Designing a minibinder against a Bacillota single-stranded DNA-binding protein

The starting design is an 82-residue helical minibinder that has no well-defined resting place on its target. The target is a single-stranded DNA-binding protein from Bacillota, or possibly one domain of it.

Target sequence: MNKVMLIGRICNDLKKKYIGDSTVVQVSLAVQRRFKNSKNEYDTDFVQCELWGHNADFLEKNFSKGDMVAFEGAIRNNNYEKDGVKHYSNKIVVESVYFTGSTLMKKKQ

Starting design: GKTKEEKLAEELLEENRENFDGMISGFARFAAASMKASGEPPEKAVKSFLKDFEADYKDDLGDFIPYVLKELRKKLRALLKQ

Structure prediction before any mutation:
Amino acid sequence: MNKVMLIGRICNDLKKKYIGDSTVVQVSLAVQRRFKNSKNEYDTDFVQCELWGHNADFLEKNFSKGDMVAFEGAIRNNNYEKDGVKHYSNKIVVESVYFTGSTLMKKKQ
Amino acid sequence: GKTKEEKLAEELLEENRENFDGMISGFARFAAASMKASGEPPEKAVKSFLKDFEADYKDDLGDFIPYVLKELRKKLRALLKQ
Repeated sequence: MNKVMLIGRICNDLKKKYIGDSTVVQVSLAVQRRFKNSKNEYDTDFVQCELWGHNADFLEKNFSKGDMVAFEGAIRNNNYEKDGVKHYSNKIVVESVYFTGSTLMKKKQ
Repeated sequence: GKTKEEKLAEELLEENRENFDGMISGFARFAAASMKASGEPPEKAVKSFLKDFEADYKDDLGDFIPYVLKELRKKLRALLKQ
């Protein structure tokens, strides 16, 4: 099983890119941890997400930087090589996008 | 009576029911799989999950939280009977 469920805030401007006939949008999603650290502050995880096709189109049309969103997806490799050095990384490939309560209320007001 | 905000939330819920039901089903399927793997008694596991879910998402879900919790409980109970 490879399943990820996320609720977080969009940290970047949504820019739809074309790769052949497909669209892609890349998102850095800010996910707040559930507990405060030793400085009485909440830590944030910045999760790299990637949306393709209708999910990319839907996100770019309906959401903006700063909006809360819910993602359902899977972890995929995001490895790359720079200056002869291999970098091992992961990304979330989003399979479903959902409005959250706060974002939906904001857009309809 | 209901506030202006509560009435708006009910309208948005009705207009966007498939969105909320999709999100709720995603969480329910994931949580039910975890609960089955844990071996914890179903009613205890569901109660604990819903408590944590409410605490984590109350501020974001706002006036939608009563609907979301109700439907999550319903779906989790159904999935754990399978």

All structures and outcomes here are computed, not measured, with each effect drawn from a comparison of predicted interfaces. Every round edits the template, meaning the best design so far, and is judged against it. Edited residues always belong to the binder.

Round 1. With Phe20→His, Phe27→Ile and Tyr57→Trp, the binder is predicted to underperform the template. The first two edits change aromatic side chains on helix 1, and the third enlarges one on helix 2. Neither design settles into a reliable pose, so contacts cannot explain the decline. The starting design remains the template.

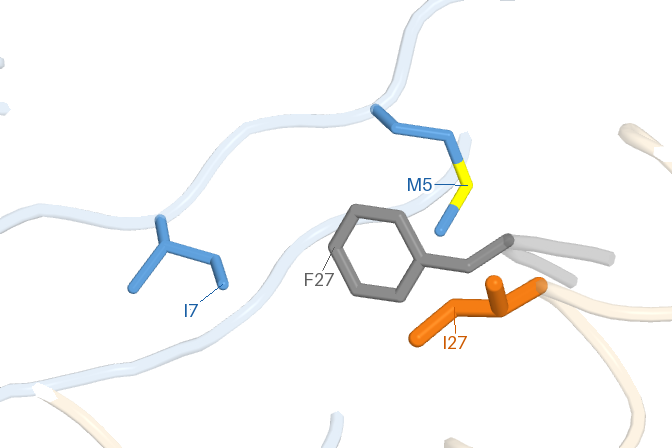
Phe27→Ile beside target Met5 and Ile7, with the old side chain gray, the new one orange and target residues blue. Throughout, dashed lines are the polar contacts of just the one model drawn; the description keeps to bonds found in a majority of the models.

Round 2. The set Ser25→Gly, Phe30→Ile and Asp63→Leu outperforms the template by a wide predicted margin. A defined pose appears, in which Ile30 on helix 1 rests against target Lys3, Val4 and Met5. Gly25 on the same helix and Leu63 in a loop make no lasting contact. The compact, branched isoleucine may suit this patch better than a phenyl ring, although no edit is tested alone. All three carry forward.

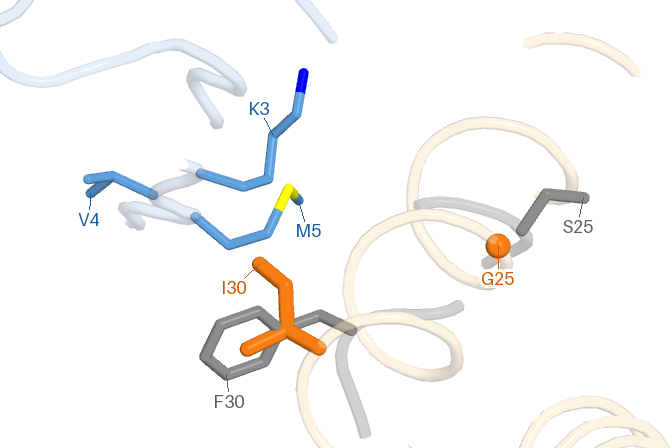
Phe30→Ile and Ser25→Gly, with target Lys3, Val4 and Met5.

Round 3. The sequence containing Leu12→Gln, Asn19→Phe and Asp56→Glu is predicted to bind far more loosely. In the template, Asn19 on helix 1 lies against target Tyr98 and Phe99 and hydrogen-bonds to the latter's backbone. A phenyl ring cannot make that bond, and in an altered pose Phe19 meets target Met5, Ile7, Ala70 and Tyr98. Leu12 covers target Leu104, Met105 and Lys108, whereas Gln12 touches target Phe99 and Leu104 and bonds to the Met105 backbone. Glu56 stays beside target Arg34. The helix 1 edits are the likelier causes, and the template stands.

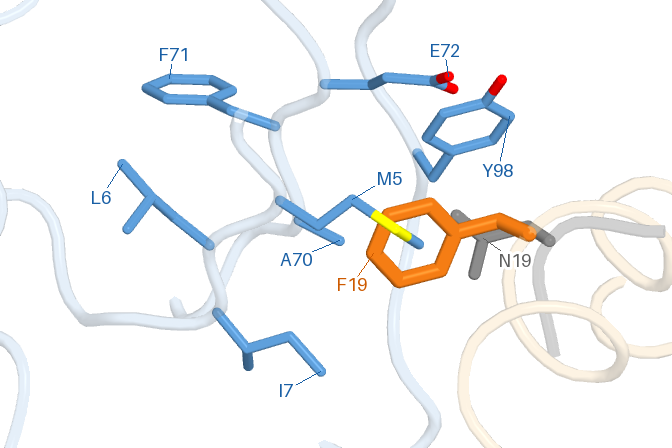
Asn19→Phe, with the old binder laid onto the new pose, near target Met5, Ile7, Ala70 and Tyr98.

Round 4. Asn19→Asp with Asp60→Glu is worth a look, because it severely impairs predicted binding. No reliable pose survives. Aspartate lacks the amide NH2 with which Asn19 can donate a hydrogen bond. Asp60, on helix 2, sits against target Met68 and bonds to target Thr100 and Ser102, an arrangement that a longer side chain may upset. Either edit could be responsible, and neither is kept.

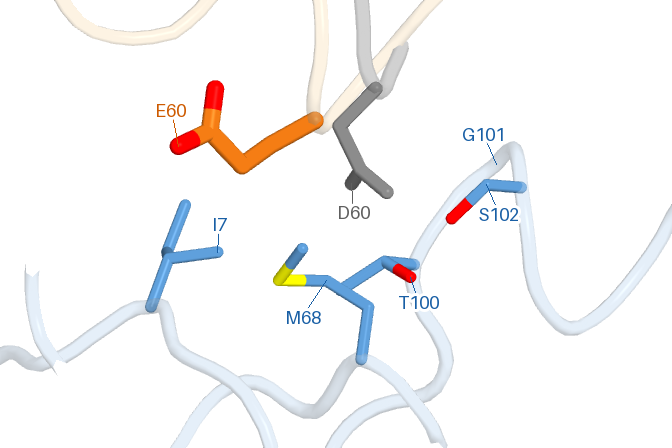
Asp60→Glu among target Ile7, Met68, Thr100, Gly101 and Ser102.

Round 5. The Phe20→Tyr and Phe64→His variant's engagement with the target likely fades sharply. Tyr20 keeps the old contact with target Leu104 and adds a hydrogen bond to the target Gly101 backbone. On helix 3, however, Phe64 covers target Gly101 and Met105, while the smaller, more polar histidine only grazes Gly101. Binder Asp60 also loses hydrogen bonds to target Thr100 and Ser102. The new bond apparently cannot repay these losses, and the template is unchanged.

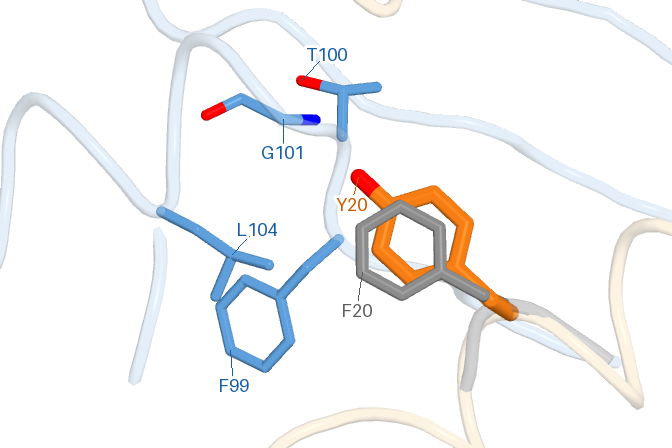
Phe20→Tyr beside target Phe99, Thr100, Gly101 and Leu104.

Round 6. Predicted affinity following Asn19→Arg, Lys36→Arg and Tyr57→Phe turns out much lower. Arg19 reaches target Phe58 and bonds to the backbones of target Val97 and Phe99. Meanwhile binder Gly22 loses its backbone hydrogen bond to target Tyr98, and binder Asp52 its salt bridge to target Arg34. Position 36 stays clear of the target, and Phe57 meets target Ile7 as tyrosine does. The long arginine at 19 may disturb the seating of helix 1. The edits are dropped.

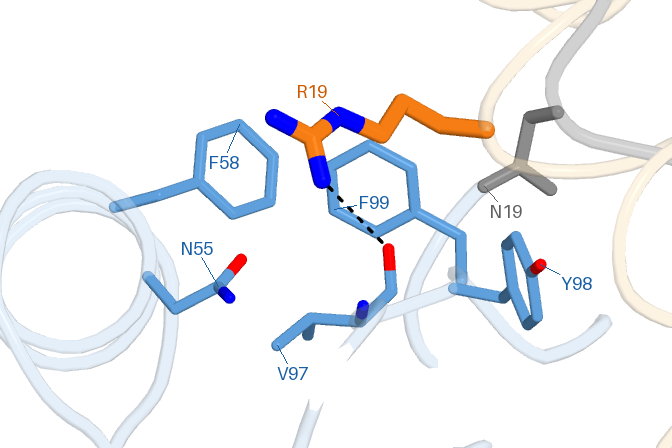
Asn19→Arg with target Asn55, Phe58, Val97, Tyr98 and Phe99.

Round 7. With Gly22→Leu and Ile30→Asp, the binder is predicted to fall far below the template. It no longer holds a clear pose. Leucine adds bulk where helix 1 passes close to target Tyr98, and aspartate puts a charge where isoleucine nestles against target Lys3, Val4 and Met5. Crowding and the loss of nonpolar contact are both plausible causes. The template stays.

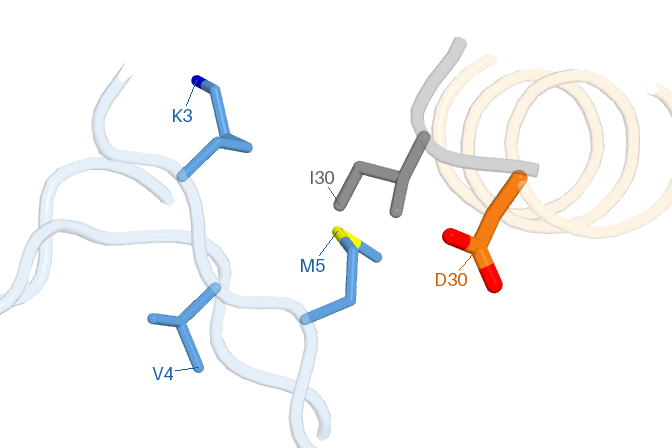
Ile30→Asp against target Lys3, Val4 and Met5.

Round 8. The pair Gly25→Ser and Ile30→Phe, which restores two starting residues, stands far below the template in the prediction. Phe30 just brushes target Lys3 and gives up Val4 and Met5, and binder Asp60 loses its backbone bond to target Ser102. Ser25 makes no lasting contact. This suggests that shape matters at position 30 as well as hydrophobicity, though an indirect effect of serine remains possible. Gly25 and Ile30 are retained.

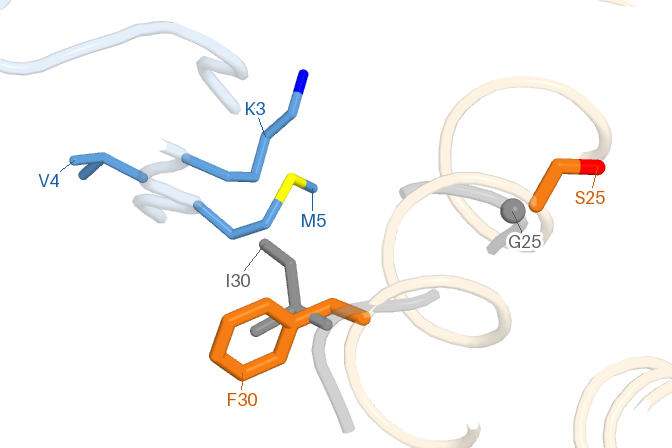
Ile30→Phe and Gly25→Ser, with target Lys3, Val4 and Met5.

Round 9. The sequence containing Leu12→Pro, Phe20→Tyr and Met23→Ile is expected to bind much more weakly. Its pose becomes uncertain. All three sites line helix 1, with Leu12 and Phe20 on target Leu104 and Met23 on target Ala70 and Tyr98. Proline is the natural suspect, since it lacks the backbone NH that a helix needs, but its effect is not isolated. Nothing carries forward.

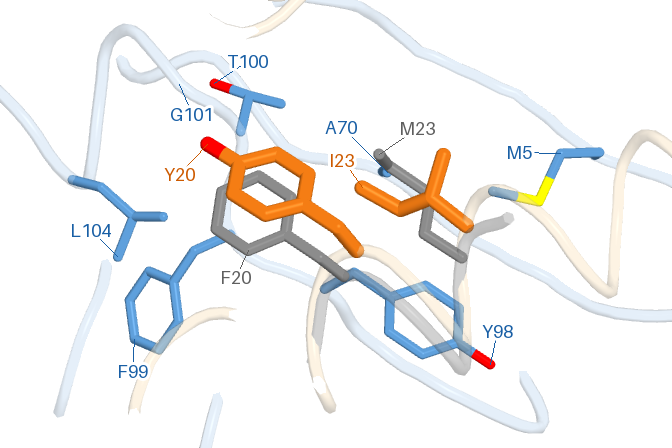
Met23→Ile and Phe20→Tyr near target Met5, Ala70, Tyr98, Phe99 and Leu104.

Round 10. Ala33→Glu with Gly62→Met is worth a look, because it improves predicted binding. Gly62, in the loop after helix 2, offers the target nothing, whereas methionine reaches target Gly101, Ser102 and Met105. Glu33 touches target Met1, as alanine does. Binder Asp60 trades its hydrogen bonds to target Thr100 and Ser102 for contact with target Ile7 and a backbone bond to Gly101, keeping its backbone bond to Ser102. The flexible, nonpolar methionine probably helps by covering more of the target's helix. Both edits enter the template.

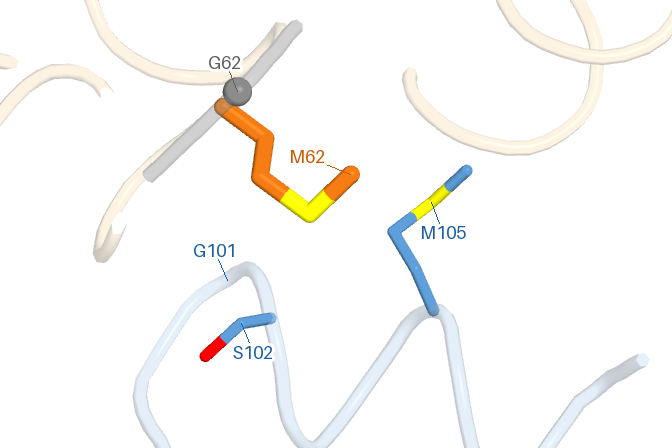
Gly62→Met with target Gly101, Ser102 and Met105.

Round 11. The Lys7→Leu and Phe49→Tyr variant's engagement with the target likely strengthens. Neither position, on helices 1 and 2 respectively, holds a contact with the target before or after. Contacts therefore do not explain the gain, which might arise within the binder's own fold. This variant becomes the template.

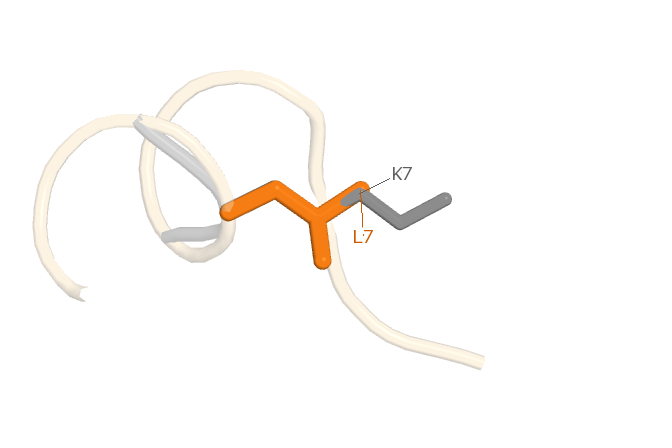
Lys7→Leu, with no target residue close enough to be drawn.

Round 12. Predicted affinity following Glu5→Ala, Met23→Ile and Asp60→Ser is essentially unchanged. Position 5 skims target Met105 either way. Ile23 adds target Ala70 to the Tyr98 contact, while binder Gly22 loses its bond to Tyr98. Ser60 exchanges target Ile7 for Thr100 and keeps the backbone bonds to target Gly101 and Ser102, so a charge seems dispensable here. Gains and losses may cancel, and the template is kept.

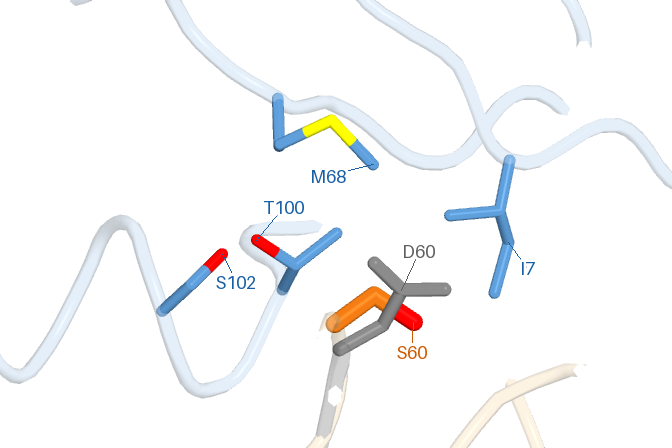
Asp60→Ser among target Ile7, Met68, Thr100 and Ser102.

Round 13. With Met23→Ile and Tyr57→Phe, the binder is predicted to underperform the template. Ile23 again touches target Ala70 and Tyr98, and again the bond from binder Gly22 to Tyr98 disappears. Phe57 still meets target Ile7. Since round 12 absorbs the same lost bond, either its other edits compensate or the hydroxyl of Tyr57 matters in a way the contacts do not show. Neither edit is adopted.

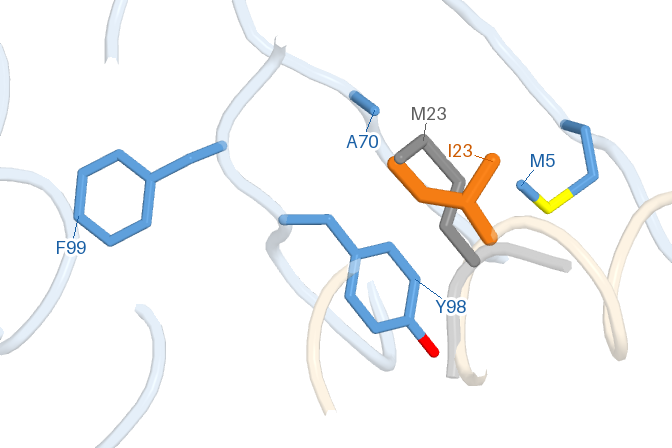
Met23→Ile near target Met5, Ala70, Tyr98 and Phe99.

Round 14. The pair Gly22→Glu and Glu33→Asp ranks far behind the template in predicted binding. Glu22 presses its side chain against target Tyr98 in place of glycine's backbone hydrogen bond, perhaps holding helix 1 away from that strand. Asp33 keeps the contact with target Met1, but aspartate favors helices less than glutamate does and may share the blame. The template stands.

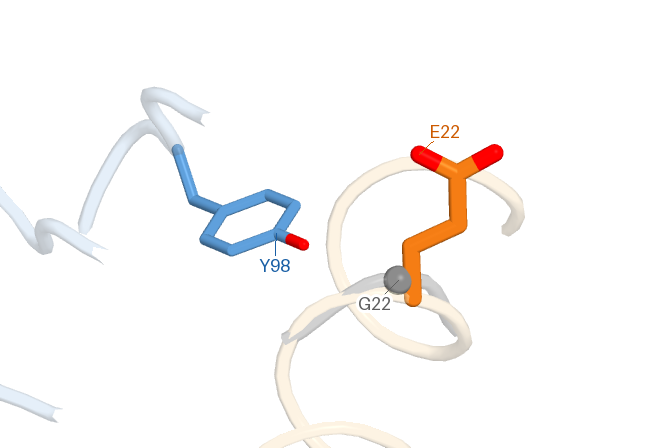
Gly22→Glu beside target Tyr98.

Round 15. The sequence containing Gly22→Lys, Glu33→Asp and Tyr57→Phe is predicted to bind far more loosely. Lys22 also lies against target Tyr98 without the backbone bond, and binder Asp60 loses its backbone bonds to target Gly101 and Ser102. Asp33 and Phe57 keep their partners. Nonpolar, acidic and basic residues at 22 have now all accompanied large losses, which suggests a lack of room, though none is tested alone. The edits are discarded.

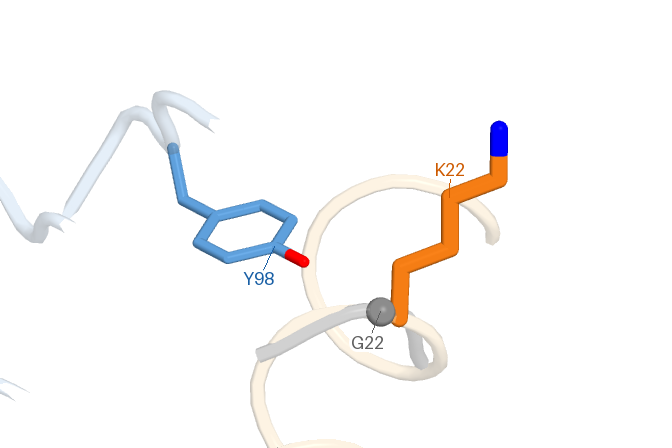
Gly22→Lys beside target Tyr98.

Round 16. Met23→Gln with Glu33→Asp is worth a look, because it greatly impairs predicted binding. Gln23 keeps target Tyr98, adds Ala70 and bonds to the target Phe99 backbone, yet binder Gly22 loses its bond to Tyr98. A polar amide may suit this largely nonpolar patch poorly. Asp33 still touches target Met1, but it is common to this and the previous two losses, so it remains a suspect. The template is unchanged.

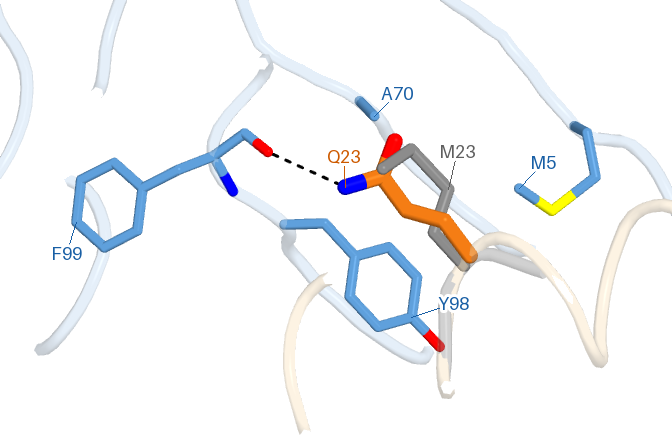
Met23→Gln near target Met5, Ala70, Tyr98 and Phe99.

Round 17. The Asp60→Gly and Phe64→His variant's engagement with the target likely falls steeply. Gly60 keeps the backbone bond to target Ser102 but loses target Ile7 and the bond to Gly101. His64 hardly reaches target Gly101, and both it and binder Met62 let go of target Met105. As in round 5, histidine seems a poor cover for this surface, and glycine may also loosen the end of helix 2. Neither is kept.

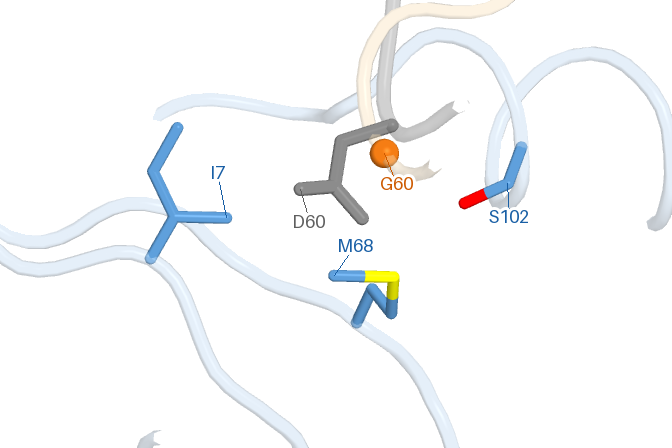
Asp60→Gly among target Ile7, Met68 and Ser102.

Round 18. Predicted affinity following Glu5→Gln, Leu8→Gly and Phe64→Met turns out lower. Leu8 on helix 1 lies against target Met105 and Lys108, whereas glycine only skims Lys108. Gln5 and Met64 make no lasting contact. Binder Leu12 also leaves target Met105, although binder Leu63 moves onto it. Thinner nonpolar cover of the target's helix probably accounts for the decline, and the template stays.

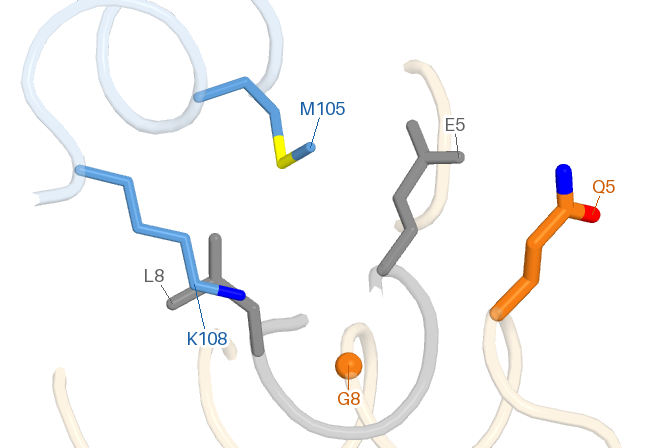
Leu8→Gly and Glu5→Gln, with target Met105 and Lys108.

The best design overall comes from round 11 and carries Lys7→Leu, Ser25→Gly, Phe30→Ile, Ala33→Glu, Phe49→Tyr, Gly62→Met and Asp63→Leu. It has a well-defined modelled interface and is predicted to bind far better than the starting design.

Final design: GKTKEELLAEELLEENRENFDGMIGGFARIAAESMKASGEPPEKAVKSYLKDFEADYKDDLMLFIPYVLKELRKKLRALLKQ

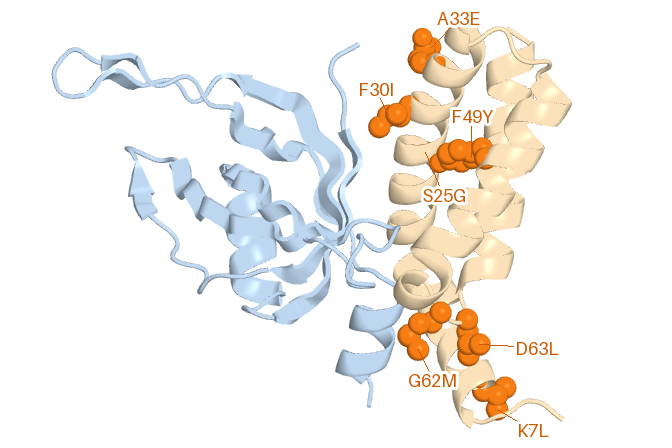
The final complex, with the target pale blue, the binder pale orange and side chains that differ from the start as orange spheres.

What does this target want from a binder? Every round combines edits, so preferences at single positions are inferences. The predictions favor large nonpolar side chains over the target's helix from Gly101 to Lys108, supplied by binder Leu8, Leu12, Phe20, Met62 and Phe64. Along the target's strands, they favor a branched aliphatic residue at binder position 30 against target Lys3, Val4 and Met5, with binder Phe27 and Tyr57 on target Ile7. Near target Tyr98 and Phe99, they favor a small amide at binder position 19, glycine at 22 and methionine at 23.

Binder position 60 appears to need a short polar residue, aspartate or perhaps serine, that preserves the backbone bonds to target Gly101 and Ser102. Salt bridges from binder Arg29 to target Glu72 and from binder Asp56 to target Arg34 complete the modelled interface. The predictions weigh against bulk at binder position 22, a ring or an acid at 30, aspartate at 33, histidine at 64, and proline or glycine in place of the contacting leucines of helix 1.